# Minibinder against a Corynebacterium GyrI-like domain-containing protein

The target is the GyrI-like domain-containing protein from Corynebacterium.

Target sequence: MSTIDPIQTIDFPGMSTVVVRVEDWPMARIHEIFDATFTALGQAISQGKFTPTGPAFARYDAPPTDTATMEIGFPVNDGLTEDIAAGDFTISNSSLPQGRIAITKHRGGYDGLPQAWEDFLGEIHTSGMEFGAPSWEAYDTMPTPETDPADLITGLAVPVTGETE

Starting design, a 72-residue minibinder: SDFLEEVRARFEEWLRESGLTDPDEILAAMREFFRRMFEELRRRGGSPEENIALRMFYTALVFEYYRARARQ

Structure prediction before any mutation:
């Protein structure tokens, strides 16, 4: 049963971001990234080091294998003047690339995200398009202890080529 | 994580035993495989960390097999 909105394609103008980036990070330790990254980014925001202009996101340069190469962060109008050291991580400037992208929204808990991606990529394929990299998830609603998982909304995005006529 | 290593080993064995080679058939069959893995994780009271890892592993396979479809 699909939990995603009908897909759309747009000409995305790109987006400046402030992120923690990891390269070839072991999947066995992936939980360390999410916990530490959001803590470090939250501290930097509270100290006024940068100002988010939209929801948090996770960007994947490629689908993970035994390792992940990814960025977790926030969109900004103005990036950092310098990198920020945060333990084993570095907070730095990056971007979400401009170009034609397919987008949708998943409504529901995060355990439904793999099926949402499957439905999304399936619709892209059926439409005669090909998807590329990077892909990203935008966490339009961030959970609190009081959040009903059914109310979560997550944006999915991936570059596409090909025609949808 | 010991859980993710176990799941990966079970997936690889399951795939070998199935004999499936067509990406569409593999995608359809792995929905049930991962439905069971998430059910097992939920029943044993799995941590948020284990859930993240399982989600990312499944999603990575979805991307892999849709790319394999595109090349056919």
């Amino acid at each position: 049963m699909s939990t995603i909105d009908p897909i759309q394609t747009i000409d995305f103008p790109g987006m400046s971001t402030v992120v923690v980036r990891v390269e070839d990070w072991p999947m066995a330790r992936i939980h360390e990234i999410f916990d530490a990254t959001f803590t470090a980014l939250g501290q930097a925001i509270s100290q006024g080091k940068f100002t988010p202009t939209g929801p948090a996101f996770a960007r994947y340069d490629a689908p993970p294998t035994d390792t992940a190469t990814m960025e977790i962060g926030f969109p900004v109008n103005d990036g950092l003047t310098e990198d920020i050291a945060a333990g084993d991580f570095t907070i730095s400037n990056s971007s979400l690339p401009q170009g034609r992208i397919a987008i949708t929204k998943h409504r529901g808990g995060y355990d439904g995200l793999p099926q949402a991606w499957e439905d999304f990529l399936g619709e892209i394929h059926t439409s005669g398009m090909e998807f590329g990299a990077p892909s990203w998830e935008a966490y339009d609603t961030m959970p609190t202890p009081e959040t009903d998982p059914a109310d979560l909304i997550t944006g999915l995005a991936v570059p596409v080529t090909g025609e949808t006529e | 994580s010991d859980f993710l290593e176990e799941v990966r080993a079970r997936f690889e064995e399951w795939l070998r035993e199935s004999g499936l080679t067509d990406p569409d058939e593999i995608l359809a069959a792995m929905r049930e495989f991962f439905r069971r893995m998430f059910e097992e994780l939920r029943r044993r009271g799995g941590s948020p960390e284990e859930n993240i890892a399982l989600r990312m592993f499944y999603t990575a396979l979805v991307f892999e097999y849709y790319r394999a479809r595109a090349r056919q």

The structures below are models, and each effect on binding is a computed estimate that no experiment has checked.

1. Mutant F57Y/Y58F/R69H, built on the starting design, scores far below it. All three positions are in the binder's helix 3. Before the change, Y58 packs against target P114 and hydrogen-bonds to target E118, R69 rests on target H125, and F57 only grazes target M27. The model finds no dependable bound pose for the mutant, so its new contacts cannot be read. Y58F removes the hydroxyl that tyrosine needs for its hydrogen bond, which may contribute, but the three substitutions are not separated. The starting design remains the best design so far.

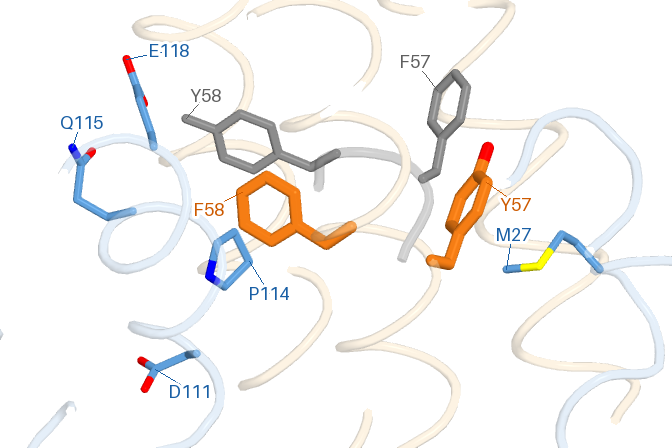
Close-up of Y58F and F57Y near target residues M27, D111, P114, Q115 and E118, with the old side chains gray, the new ones orange and the target's residues blue. Each close-up shows one of several predicted models, with close polar atoms joined by dashes; the text goes by what most predictions agree on, which may be fewer bonds.

2. Mutant F38Y/V62T is predicted to be strongly damaging relative to the starting design. F38, in helix 2, lies at the margin and hardly meets target D111. V62, in helix 3, packs against target E118. With both changed, the model no longer settles on a trustworthy pose. Threonine is close to valine in size but more polar, so V62T may weaken a nonpolar contact, though F38Y could share the blame. Neither substitution is kept.

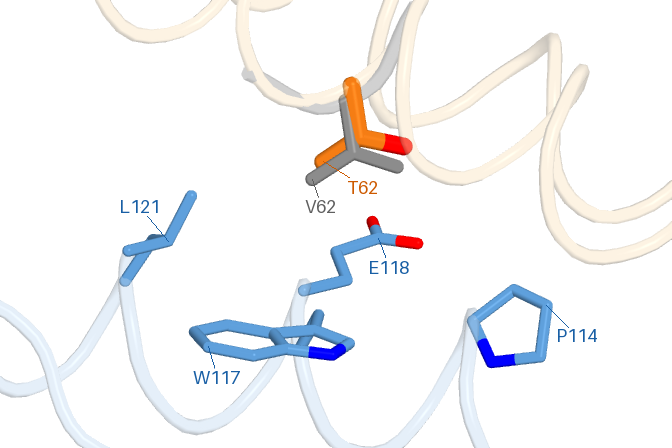
Close-up of V62T, laid onto the earlier design's pose, with target residues P114, W117, E118 and L121.

3. Mutant R31N/F63Y/R69L ranks much lower than the best design so far, still the starting design. R31, in helix 2, forms a salt bridge with target E118. F63, in helix 3, sits among target P63, W117, L121, F131 and S135, while R69 lies against target H125. The mutant has no reliable modelled pose. R31N gives up the positive charge that pairs with E118, a likely cost, but F63Y also puts a polar hydroxyl into a largely nonpolar pocket, and the result cannot be divided between them. All three positions revert.

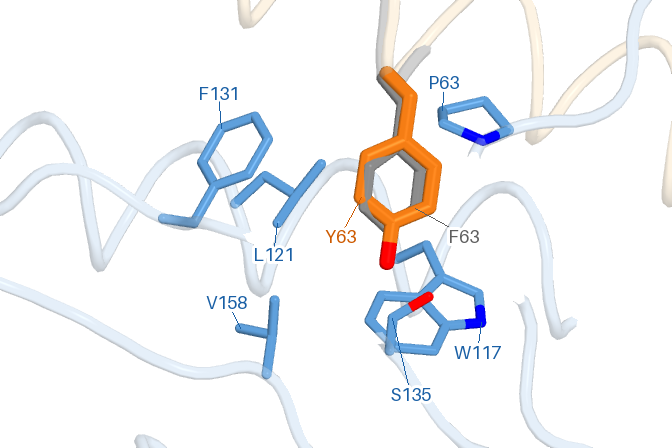
Close-up of F63Y, laid onto the earlier design's pose, with target residues P63, W117, L121, F131, S135 and V158.

4. With L27Y/F57L/F63L, predicted binding is greatly reduced against the starting design. L27, in helix 2, lightly touches target E118, and F57 has only a faint contact with target M27. F63 has the fullest contacts of the three, packed among target P63, W117, L121, F131 and S135. Again no credible pose emerges. Leucine is nonpolar but lacks the flat aromatic ring that can stack near W117 and F131, so F63L is a plausible contributor, not a proven one. The starting design stays in place.

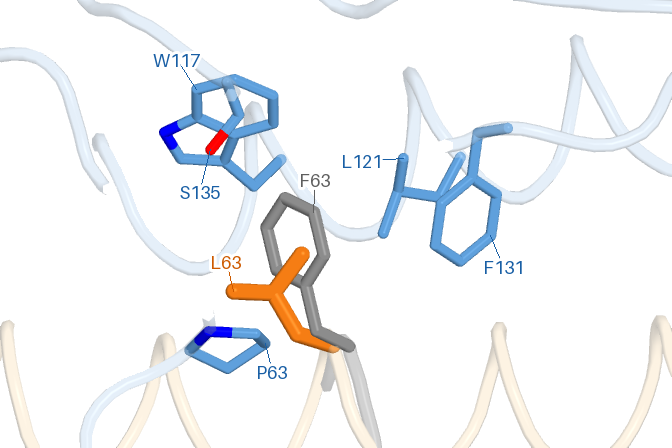
Close-up of F63L, laid onto the earlier design's pose, with target residues P63, W117, L121, F131 and S135.

5. Mutant A53S/R69T scores above the starting design. Both positions are in helix 3. Residue 53 lies lightly against target M27 and I30, as serine just as it did as alanine, and residue 69 still packs on target H125 after arginine becomes threonine. These contacts do not explain the gain, and nothing shows which substitution brings it. What they do show is that the small serine fits at 53, and that contact with H125 does not require arginine. Both substitutions are carried forward in the new best design so far.

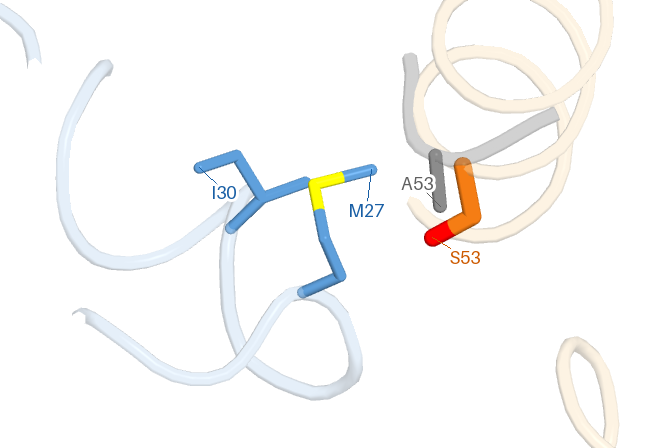
Close-up of A53S with target residues M27 and I30.

6. R55K, a single substitution in helix 3, is predicted to be severely damaging to the best design so far. Arginine 55 packs on target Y110, D111 and P114; lysine keeps only P114. Nearby, N51 loses its hydrogen bond to target D111, and R31 trades its packing on target E118 for a hydrogen bond to target Q115. Both side chains are positively charged, so charge alone does not account for the drop; lysine's smaller contact area is a likelier reason in this sequence background. R55 is retained.

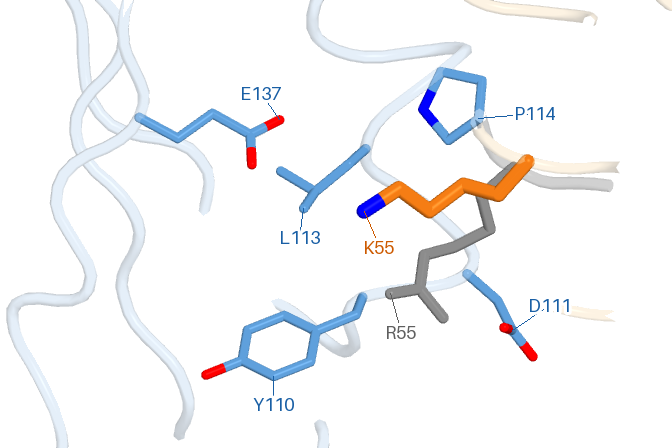
Close-up of R55K with target residues Y110, D111, L113, P114 and E137.

7. Mutant R55I/A60I, again in helix 3, fares far worse than the best design so far. R55 lies against target Y110, D111 and P114, and the small A60 packs on target P64. With isoleucine at both positions, the model offers no pose worth trusting. Isoleucine cannot supply a positive charge beside the acidic D111, which may hurt, but the bulk added at position 60 may matter as well. The pair is not separated, and neither substitution is kept.

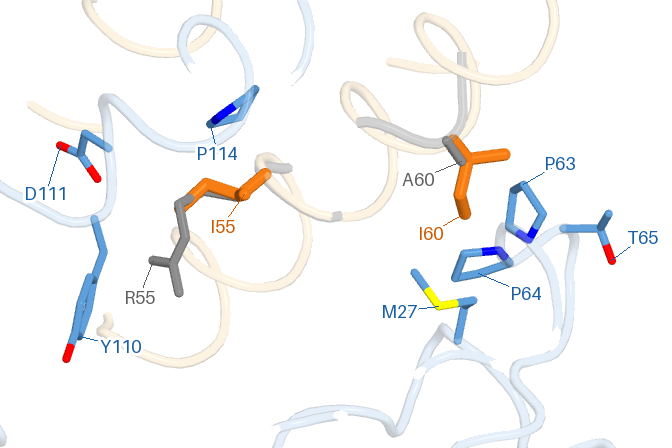
Close-up of R55I and A60I, laid onto the earlier design's pose, with target residues M27, P63, P64, T65, Y110, D111 and P114.

8. For mutant I52V/T59I, the modelled interface deteriorates plainly, though less drastically than for R55K. In helix 3, I52 packs on target F34, whereas V52 shifts to target I30. T59 touches target W117, and I59 extends that contact to target L113 and P114. N51 also loses its hydrogen bond to target D111. The extra packing at 59 evidently does not make up for the rest; valine's shorter side chain may be part of the cost. Both positions revert.

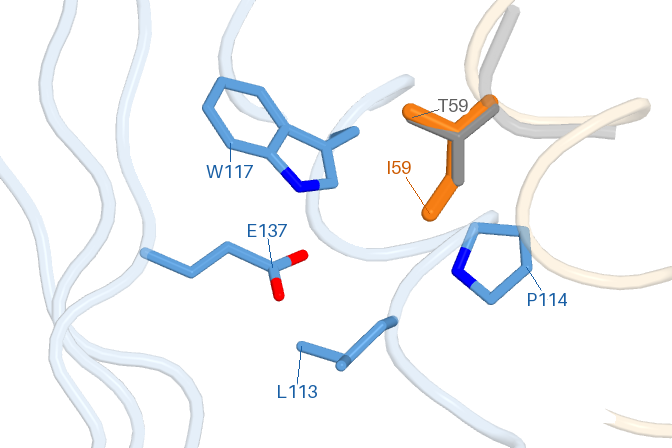
Close-up of T59I with target residues L113, P114, W117 and E137.

9. V62L, made alone, ranks far below the best design so far. V62 packs on target E118 from helix 3, and with leucine there the model has no confident placement for the binder. Valine and leucine are both nonpolar, so the likely difference is size: the longer leucine may not fit where the compact valine does. Because nothing else changes, the loss belongs to this substitution, and V62 stays.

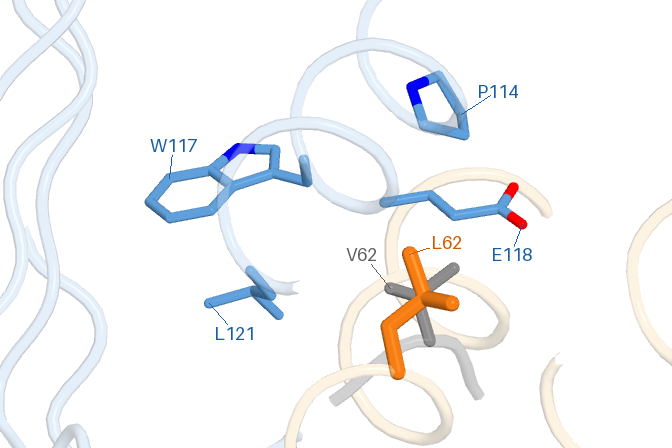
Close-up of V62L with target residues P114, W117, E118 and L121.

10. Y66S, also a single substitution, reduces predicted binding by a large margin. Y66, in helix 3, packs on target E118, L121, G122, H125 and F131. The mutant is modelled in a different pose, in which S66 lies against target Y110 instead. Serine is too small to replace a broad aromatic side chain, which probably costs the binder a main anchor. Y66 is retained.

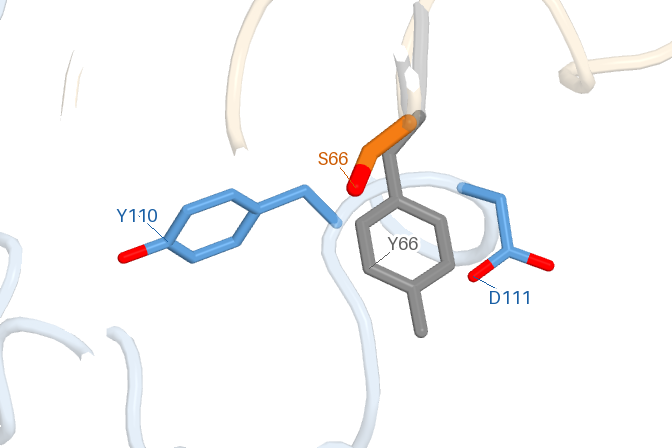
Close-up of Y66S, with the old binder laid onto the new pose, and target residues Y110 and D111.

11. F38K is predicted to be advantageous, scoring above the best design so far. F38, in helix 2, barely reaches target D111, and K38 makes no steady contact with the target at all. Elsewhere, F34 gains packing on target P114. E49 moves from target H31 to target D111, a like-charged neighbor, while N51 loses its hydrogen bond to D111 and Y66 its packing on E118. The contacts do not account for the improvement; perhaps a charged side chain simply suits this exposed margin better than a greasy one. F38K is carried forward.

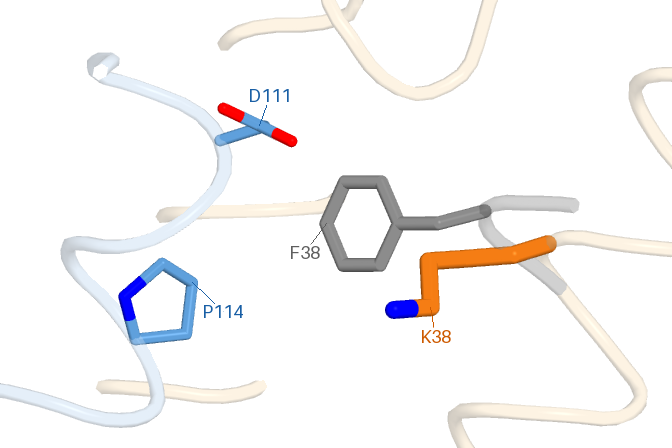
Close-up of F38K with target residues D111 and P114.

12. Mutant E49S/R55K/T69R, all in helix 3, improves the modelled interface again. E49 sits close to the like-charged target D111; S49 instead hydrogen-bonds through its side chain to the backbone of target A28, I30 and H31. K55 gives up arginine's contacts with target Y110 but forms a salt bridge with D111 and still packs on P114. R69 only skims target H125, while A70 gains packing on target E130. Removing a negative charge near D111 may help, but the substitutions are not separated. R55K was harmful by itself in an earlier background, so its effect appears to depend on its surroundings. All three are carried forward, which returns position 69 to its original arginine.

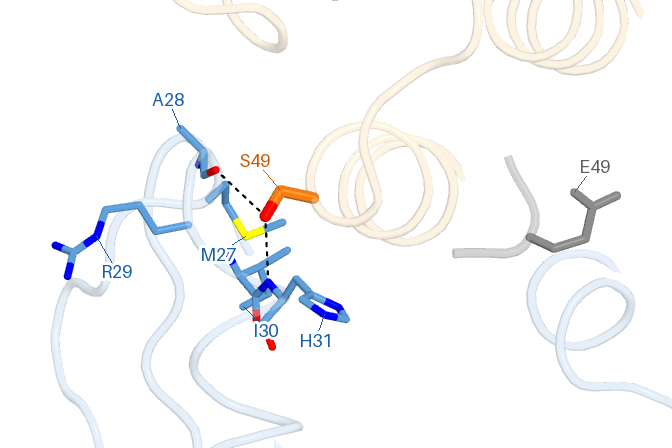
Close-up of E49S, with the old binder laid onto the new pose, and target residues M27, A28, R29, I30 and H31.

13. Mutant Y58K/R69Q/A70K falls far below the best design so far. K58 still packs on target P114 but lacks tyrosine's hydrogen bond to target E118. Q69 packs on target H125 more fully than R69, and K70 keeps the contact with target E130. The whole pose shifts, and F34 loses its packing on P114. The ends of the helix hold their contacts, so the loss of tyrosine at 58 is the likelier problem, although it is not isolated. None of the three is kept.

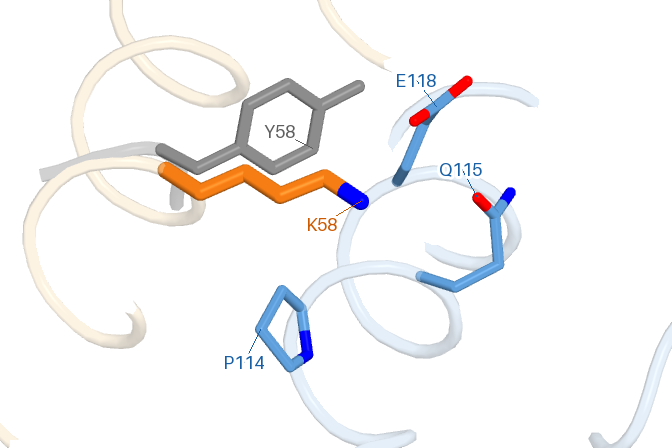
Close-up of Y58K with target residues P114, Q115 and E118.

14. Mutant R31Q/S49G/T59N is predicted to be heavily damaging. In the best design so far, R31 forms a salt bridge with target E118, S49 hydrogen-bonds to the backbone of target A28, I30 and H31, and T59 packs on target W117. The mutant yields no pose that can be relied on. Glutamine is uncharged and glycine has no side chain to hydrogen-bond, so either loss could matter; the shares are unknown. All three positions revert.

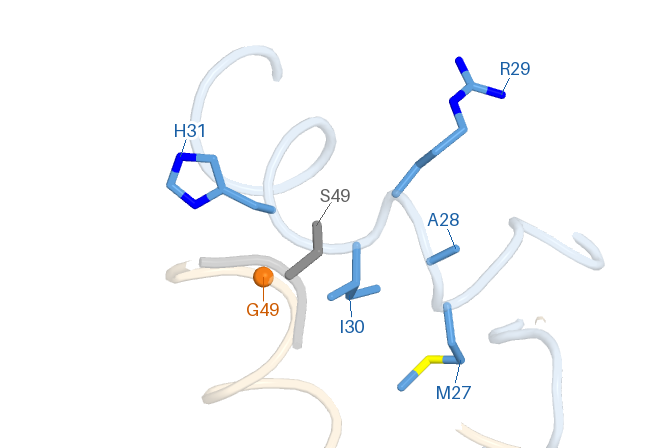
Close-up of S49G, laid onto the earlier design's pose, with target residues M27, A28, R29, I30 and H31.

15. Mutant L4M/E5Y is tolerated, with predicted binding essentially unchanged. In helix 1, M4 keeps L4's packing on target M27 and adds target T65 and D66. E5 sits near the like-charged D66, and Y5 relieves that clash of charge but finds no steady contact. S53 swaps its packing on M27 for a hydrogen bond to that residue's backbone, while R31 loses its packing on target E118. Small gains and losses may cancel here. The substitutions are not carried forward.

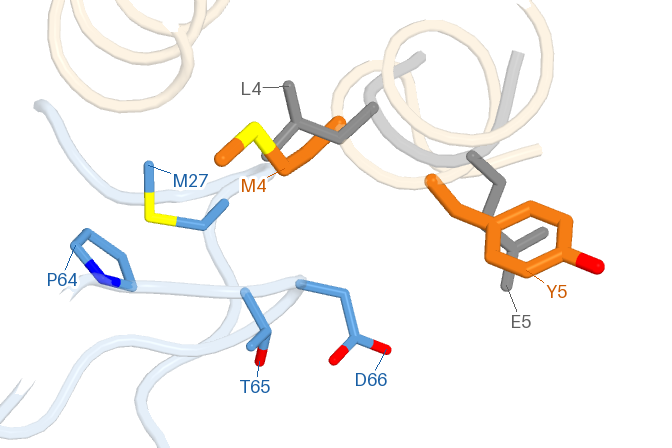
Close-up of L4M and E5Y with target residues M27, P64, T65 and D66.

16. Mutant I52P/K55R ranks plainly lower than the best design so far. I52 packs on target I30, H31 and F34, and P52 only brushes I30 and F34. R55 regains packing on target Y110 but loses lysine's salt bridge with target D111. S49 also loses its hydrogen bonds to the backbone of A28 and H31. Proline tends to disrupt helices, a probable cause in the middle of this interface, though K55R may add to the loss. Neither substitution is kept.

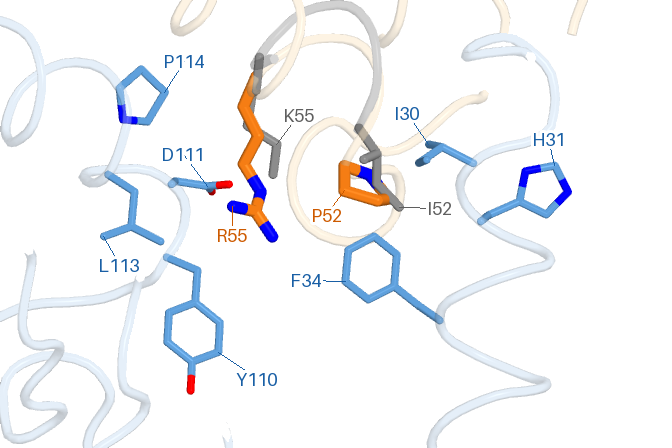
Close-up of K55R and I52P with target residues I30, H31, F34, Y110, D111, L113 and P114.

The best design overall is the mutant from paragraph 12. It differs from the starting design by F38K/E49S/A53S/R55K and is predicted to bind far better.

Final design: SDFLEEVRARFEEWLRESGLTDPDEILAAMREFFRRMKEELRRRGGSPSENISLKMFYTALVFEYYRARARQ

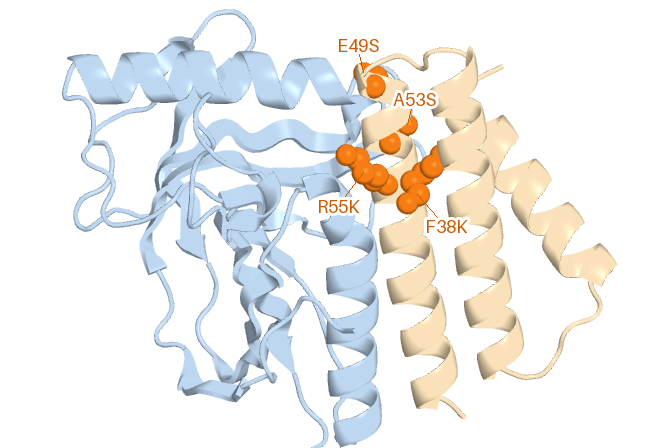
The whole final complex, with the target pale blue, the binder pale orange and the side chains that differ from the starting design shown as orange spheres.

What this target wants from a binder

The predictions favor a third helix that presents aromatic and compact nonpolar side chains to the target. The firmest lessons come from single substitutions: position 66 needs a large aromatic to cover L121, G122, H125 and F131, and position 62 needs a side chain no bulkier than valine. Phenylalanine at 63, among P63, W117, L121 and F131, and tyrosine at 58, beside P114 and E118, also look important, but their replacements were always made alongside others. The same doubt applies to isoleucine at 52, which faces I30, H31 and F34.

Charge should complement the target's acids. Arginine at 31 pairs with E118, and in the final background lysine at 55 pairs with D111, although the same lysine was harmful earlier. At 49, a small hydrogen-bonding serine looks preferable to glutamate near D111 or to glycine. Serine at 53 and lysine at 38 are acceptable, and positions 4, 5 and 69 appear more forgiving.

The things to avoid are a shrunken side chain at 66, extra bulk at 62, proline within helix 3 and, more tentatively, negative charge beside D111.